The target was a bacterial DUF1877 family protein.

Target sequence: MSMIGNYRRVEKQRLDALLSDLDGLAEFLYPESEEDPSRYLDIDKSWHLIHFLLNRETWEGEWPLSAVVFGGVELGEEDMGYGPARYLRPEEVGEVASALSAIPASDLLERWNSSAIAAAEIYPGFWAGGSDDREYIRSNYESLREFFRAAALSGEAMILYVS

Starting minibinder sequence: GMSAPGITLALGYYRHEGRELLEARGDRASKSAFEASVEELRAGIQRLREADGAANSGLSPRERAERRERAKREALRLLERVREAYREIKAQ

Backbone model:
């Protein structure tokens, strides 16, 4: 069983509609087909290590970098596997995007300390630290940075969930 | 610090990983202790949510902040107990 990090860009009006009627949330998060794939990002199992490298804490951190993975206000109480989905409003997306822009992937990867990662019990628990692991993190982190940047430029909100 | 969403995700992680290990090992006593710690944290998270997003309670802003901080400290303590139970399973 896997824990997958998911992100969806959403226009402010669409977020407001979802907030006023949560019945549509499941179809929004798990549609039968992606009408706009550019507004969906799956960072696979990289979420926990990305959080750890950004915040230097296993589960803790400070706004805005802690919000990259664990941020947002809960959308109802329905559990999407690992807690409810969460949302960030456009102004918050802008703050997160600005913080991510200040940390290129090369800087993030300089923080890699294999013994600290092992001691912190970072999901999925077998980070060897070789070039494949580093490229896996680099690629997902760059996608995440760009996803937040694009959302911020468009004045969009973000919905985050782990499935 | 941690938010209620962050603590909830941490619970999900340790619950998932702990149950995977327990399924492989089949230790009934460890399963019972672990599941008790998970349920205590789940309840603590609910209390934190009530403190964070409670409707009009009649409390002053200072009193609401104090209740929120107490609920948060308790949830974090309960999370540490889950982490400890998880590590005991791993050490088996």
């Amino acid at each position: 069983m896997s824990m997958i990090g998911n992100y969806r860009r959403v226009e402010k009006q669409r977020l407001d509609a979802l907030l006023s009627d949560l019945d549509g949330l499941a179809e929004f998060l798990y549609p039968e087909s992606e009408e706009d794939p550019s507004r969906y990002l799956d960072i696979d199992k990289s979420w926990h290590l990305i959080h750890f490298l950004l915040n230097r804490e296993t589960w803790e951190g400070e706004w805005p970098l802690s919000a990259v993975v664990f941020g947002g206000v809960e959308l109802g109480e329905e559990d999407m596997g690992y807690g409810p989905a969460r949302y960030l409003r456009p102004e918050e997306v802008g703050e997160v995007a600005s913080a991510l822009s200040a940390i290129p992937a090369s800087d993030l990867l300089e923080r890699w300390n294999s013994s600290a990662i092992a001691a912190a019990e970072i999901y999925p628990g077998f980070w060897a630290g070789g070039s494949d692991d580093r490229e896996y993190i680099r690629s997902n982190y760059e996608s995440l940075r760009e996803f937040f940047r694009a959302a911020a430029l468009s004045g969009e909100a973000m919905i985050l969930y782990v499935s | 610090g941690m938010s209620a969403p962050g603590i909830t995700l941490a619970l999900g992680y340790y619950r998932h990983e702990g149950r995977e290990l327990l399924e492989a090992r089949g230790d009934r006593a460890s399963k019972s202790a672990f599941e008790a710690s998970v349920e205590e944290l789940r309840a603590g998270i609910q209390r934190l949510r009530e403190a964070d997003g409670a409707a009009n309670s009649g409390l002053s802003p200072r009193e609401r902040a104090e209740r929120r901080e107490r609920a948060k400290r308790e949830a974090l303590r309960l999370l540490e107990r889950v982490r400890e139970a998880y590590r005991e399973i791993k050490a088996q």

All structures and effects described here are model-based predictions, and none has been tested in an experiment.

Predicted affinity for the target after mutating G to S at binder position 53 was essentially unchanged. This residue sat in a loop, where neither glycine nor serine made lasting contact with the target, so the added hydroxyl had no partner across the interface. The starting design remained the template, the best design so far and the one on which the next mutation was made.

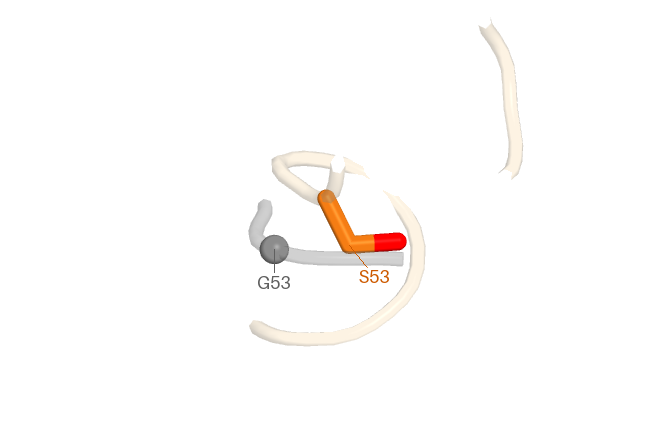
G to S at position 53, with no target residue near enough to draw; close-ups show the old side chain in gray, the new one in orange and target residues in blue. Throughout, dashed lines are the polar contacts of just the one model drawn; the discussion ignores those that don't recur across predictions.

The variant with Y to H at position 14 was predicted to be affinity-lowering. In the binder's first helix, Y14 had both lain against the target's W59 and hydrogen-bonded to it, whereas histidine only grazed that tryptophan. The shorter ring probably lacked the reach to do either job, and the tyrosine was kept.

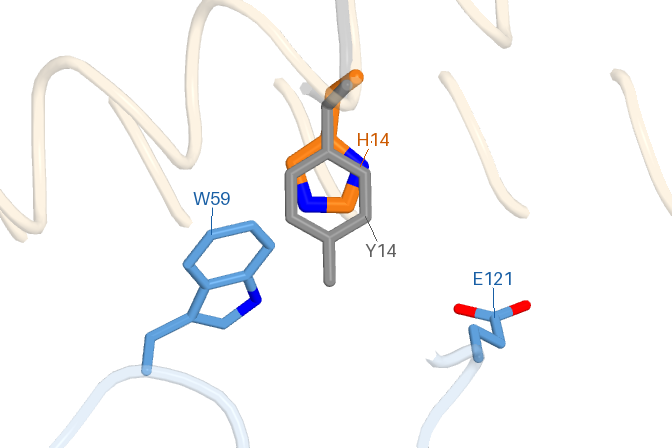
Y to H at position 14, with target residues W59 and E121.

Set against the template, the variant with H to D at position 16 was a far stronger predicted binder. The histidine, also in the first helix, had rested against the target's M1 and Y82 and hydrogen-bonded to the backbone of M1. Aspartate stayed in contact with M1 but hydrogen-bonded to Y82 instead, and the binder's L9 gained contact with that same tyrosine. A carboxylate is a good acceptor for a tyrosine hydroxyl, and this compact polar pairing may have seated the helix better. The variant became the template.

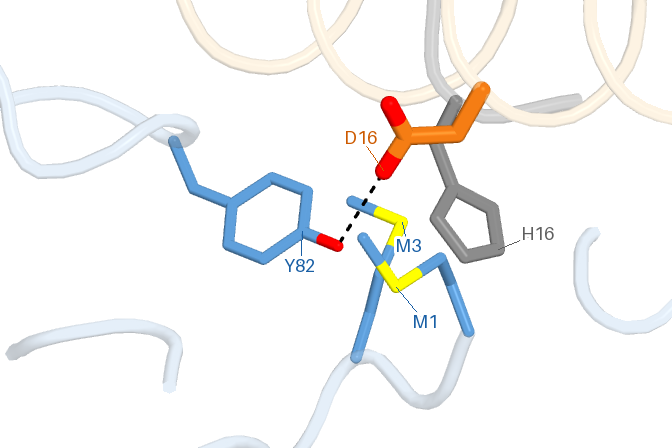
H to D at position 16, with target residues M1, M3 and Y82.

Modelled affinity after S to T at position 3 stayed about the same. Serine, in the binder's opening loop, had hydrogen-bonded to the backbone of the target's F70, while threonine merely brushed that residue. The bond therefore seemed dispensable, but the mutation brought no advantage and was not carried forward.

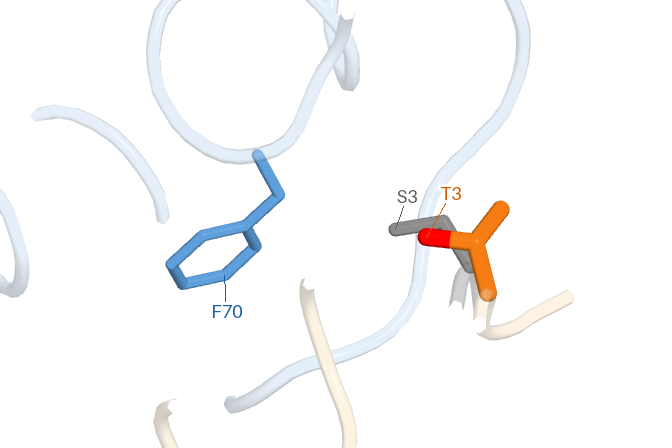
S to T at position 3, with target residue F70.

The variant with R to Q at position 15 came out as affinity-lowering in the predictions. From the first helix, arginine had formed a hydrogen bond to the backbone of the target's G81, and glutamine held no lasting contact at all. The length and charge of arginine likely made it the better partner for that loop's backbone, and R15 stayed.

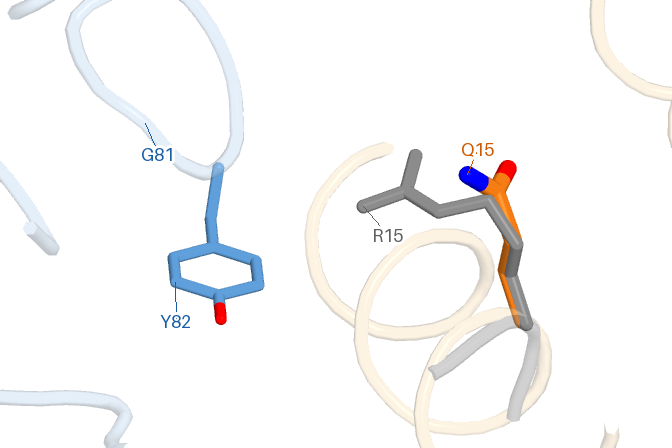
R to Q at position 15, with target residues G81 and Y82.

The variant with T to A at position 8 was expected to bind about as well as the template. Threonine in the first helix had only skimmed the target's E74, Y82 and G83, and alanine similarly skimmed G81, Y82 and G83. Nearby, the binder's P5 gained contact with the target's E74, and the binder's S3 lost its hydrogen bond to F70 of the target. The threonine apparently contributed little, though it stayed in the template.

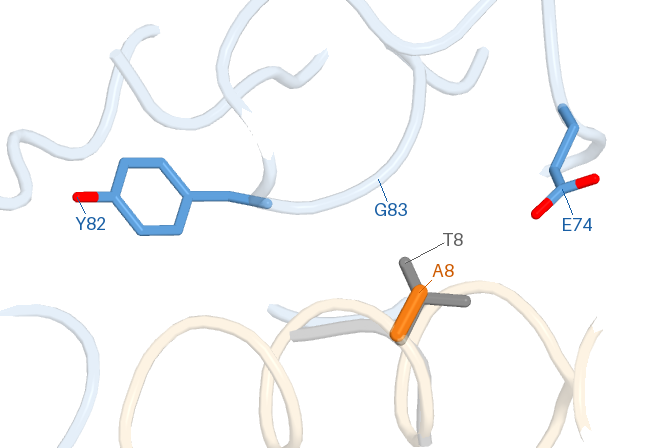
T to A at position 8, with target residues E74, Y82 and G83.

Computed affinity after G to A at position 6 improved. Glycine, early in the first helix, had made only glancing contact with the target's W59 and F70, while alanine's methyl group nestled against both. The binder's Y13 also gained contact with the target's H48 and I122, as did the binder's R49 with the target's P84. The methyl probably filled a small hydrophobic gap, and alanine's greater preference for helices may have helped too. This variant, carrying both A6 and D16, became the template.

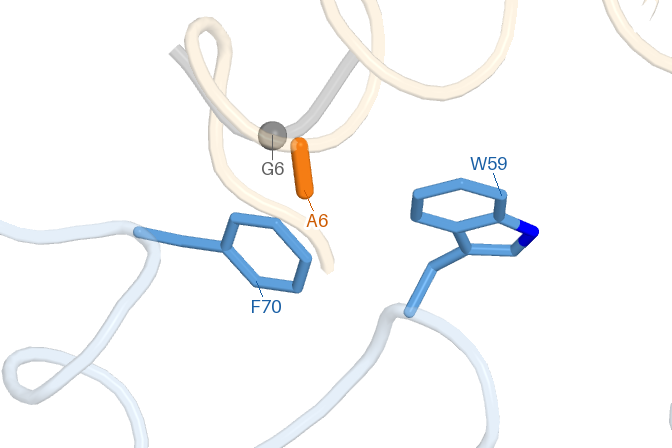
G to A at position 6, with target residues W59 and F70.

The variant with G to K at position 12 was modelled as affinity-lowering. Glycine in the first helix had lain just within reach of the target's M3 and Y82, and lysine formed a salt bridge with D79 and leaned on Y82. However, the binder's A6 lost contact with the target's W59, and the binder's Y13 lost the target's H48 and E121 while picking up M1. Making room for the long side chain may have shifted the helix at a cost the salt bridge could not repay. The glycine was retained.

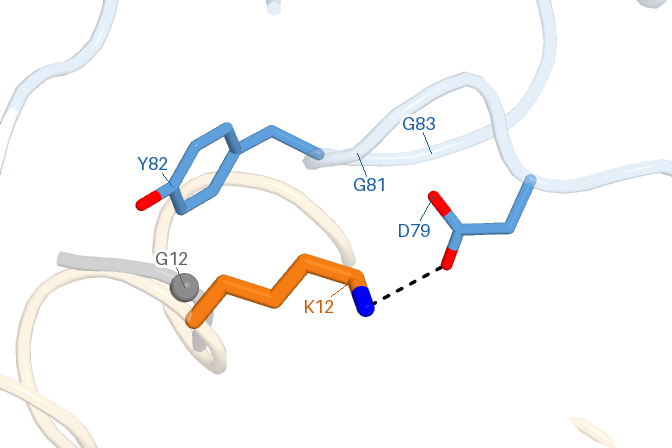
G to K at position 12, with target residues D79, G81, Y82 and G83.

The variant with R to V at position 19 was an equivalent predicted binder to the template. Although this position belonged to the first helix, neither side chain engaged the target in a sustained way, which probably explains why so different a residue was tolerated. The template did not change.

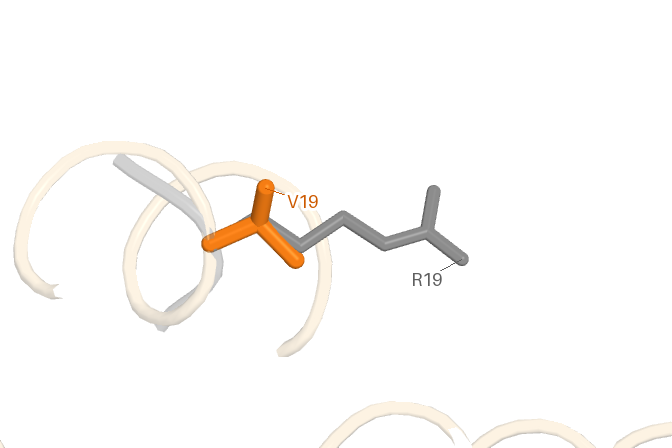
R to V at position 19, with no target residue near enough to draw.

Predicted affinity after E to K at position 17 held about level. Glutamate in the first helix had just grazed the target's P124, whereas lysine hydrogen-bonded to the backbone of P124 and lay against M1. Elsewhere, the binder's Y13 traded the target's H48 and I122 for M1, and the binder's E20 gained a hydrogen bond to the backbone of M1. The salt bridge between the binder's R87 and the target's E121 was lost. These gains and losses may have cancelled, and the mutation was not adopted.

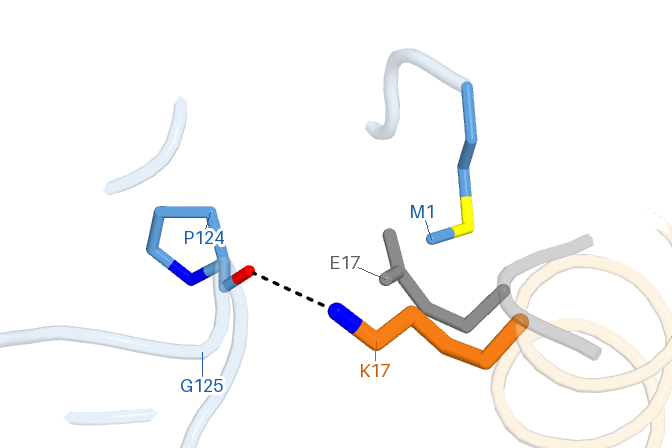
E to K at position 17, with target residues M1, P124 and G125.

The variant with E to A at position 20 was computed to be affinity-preserving. Glutamate, further along the first helix, had been in marginal contact with the target's M1, and alanine gave up even that. So faint a contact apparently mattered little, and the template stood.

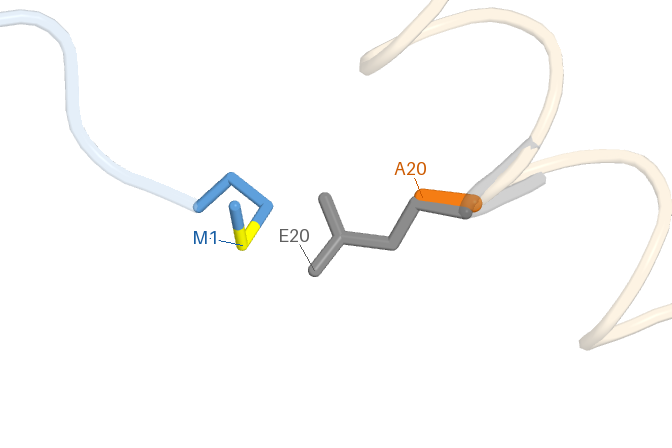
E to A at position 20, with target residue M1.

Compared with the template, the variant with Y to E at position 13 was a weaker predicted binder. Tyrosine had reached from the first helix in among the target's M3, H48, W59, E121, I122 and Y123, and had hydrogen-bonded to the backbone of E121. Glutamate kept only the contact with Y123. The binder's Y14 also switched its hydrogen bond from the target's W59 to E121, and the binder's G1 lost its bonds to the target's G61 and E62. A charged, nonaromatic side chain was probably a poor fit for this largely hydrophobic pocket, so Y13 was kept.

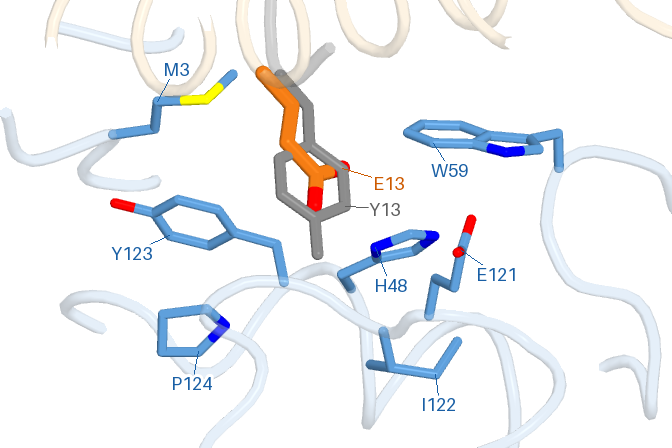
Y to E at position 13, with target residues M3, H48, W59, E121, I122, Y123 and P124.

Modelled affinity after D to F at position 16 fell sharply. Phenylalanine touched the target's M1 and Y82, as aspartate had, but could not hydrogen-bond to Y82. The binder's Y13 lost contact with the target's H48 and I122, and the binder's Y14 moved its hydrogen bond from the target's W59 to E121. Both ring side chains tried here, histidine and phenylalanine, fared far worse than aspartate, suggesting that the site favored a small acceptor for Y82 over added bulk. D16 remained.

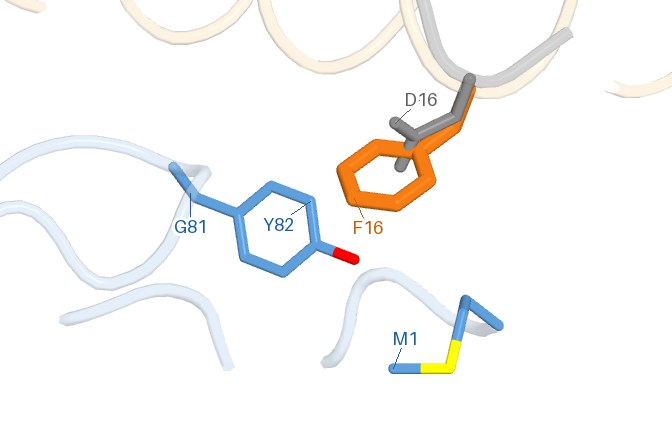
D to F at position 16, with target residues M1, G81 and Y82.

The variant with K to Y at position 90 was predicted to be affinity-preserving. Lysine in the third helix had formed a salt bridge with the target's E121, and tyrosine made no lasting contact. The binder's Y14 gained a hydrogen bond to E121, which may have compensated, although the binder's G1 also lost its bonds to the target's G61 and E62. The contacts did not fully explain the level outcome, and the lysine stayed.

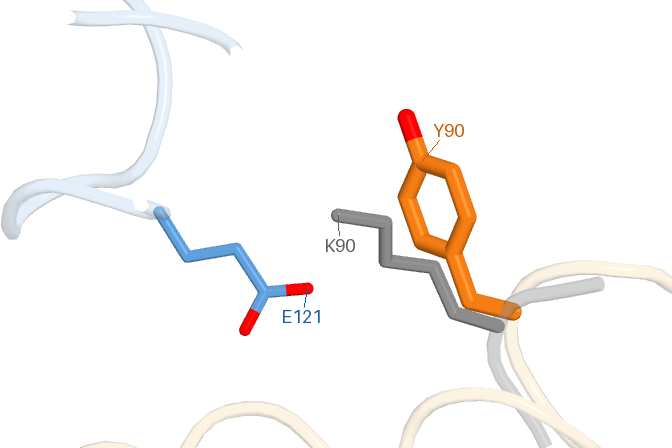
K to Y at position 90, with target residue E121.

The variant with R to L at position 87 matched the template in predicted binding. Arginine, also in the third helix, had both lain against the target's E121 and formed a salt bridge with it, and leucine kept only the nonpolar contact. The binder's K90 still paired with that glutamate, perhaps making the arginine's charge redundant. The mutation was not carried forward.

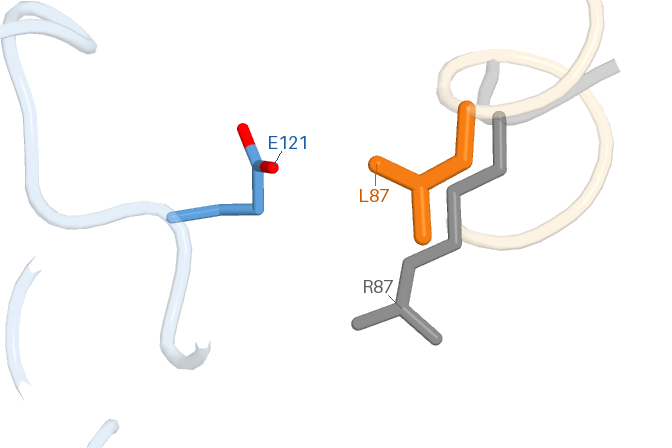
R to L at position 87, with target residue E121.

Computed affinity after R to M at position 49 was about the same. From the second helix, arginine had contacted the target's E74 and P84 and formed a salt bridge with E74. Methionine retained only nonpolar contact with E74, and the binder's G1 lost its backbone hydrogen bond to the target's G61. Salt bridges exposed to water often add little, which may have been the case here, and the template was left as it was.

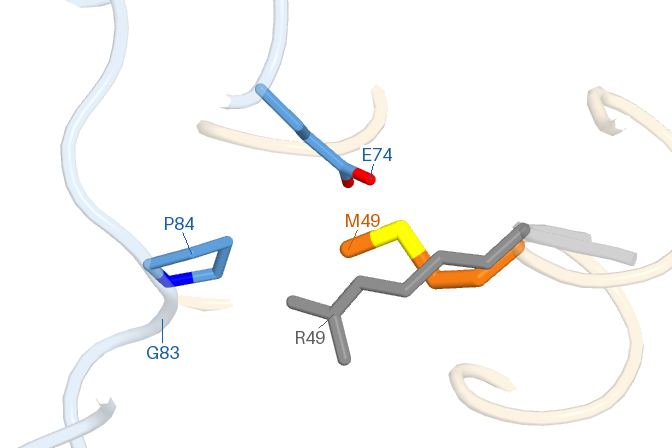
R to M at position 49, with target residues E74, G83 and P84.

The best design overall carried H to D at position 16 and G to A at position 6. It was predicted to bind far better than the starting design, and its interface was modelled with confidence.

Final sequence: GMSAPAITLALGYYRDEGRELLEARGDRASKSAFEASVEELRAGIQRLREADGAANSGLSPRERAERRERAKREALRLLERVREAYREIKAQ

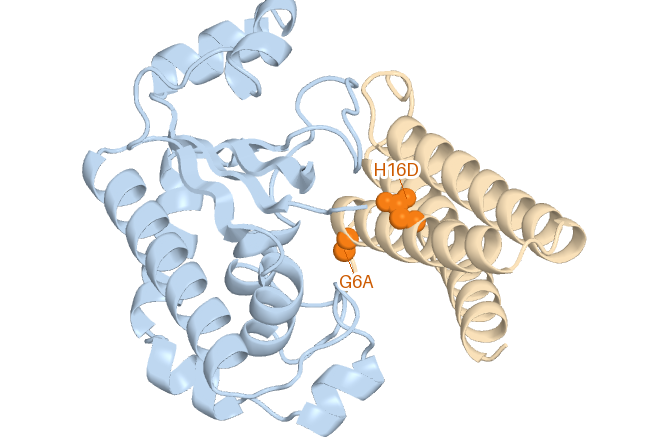
The whole final complex, with the target in pale blue, the binder in pale orange and the side chains that differ from the start as orange spheres.

The predictions favored a binder whose first helix fitted closely against the target's aromatic residues. That meant alanine at position 6 against W59 and F70, tyrosine at 13 in the pocket around H48, W59, I122 and Y123, and tyrosine at 14 against W59. Toward the target's G81 and Y82, they favored arginine at 15 and a small hydrogen-bond acceptor, aspartate, at 16. The binder's M2, P5, L9 and A10 added nonpolar contact but were never varied, so their preferences remain unknown.

The choices to avoid, according to the predictions, were a long side chain such as lysine at position 12, glutamate at 13, histidine at 14, glutamine at 15 and a bulky ring at 16. The mutations tried at binder positions 3, 8, 17, 19, 20 and 53 made little difference. The salt bridges from positions 49, 87 and 90 could each be given up singly, so the predicted affinity seemed to depend more on the fit of the first helix than on any one charge pair.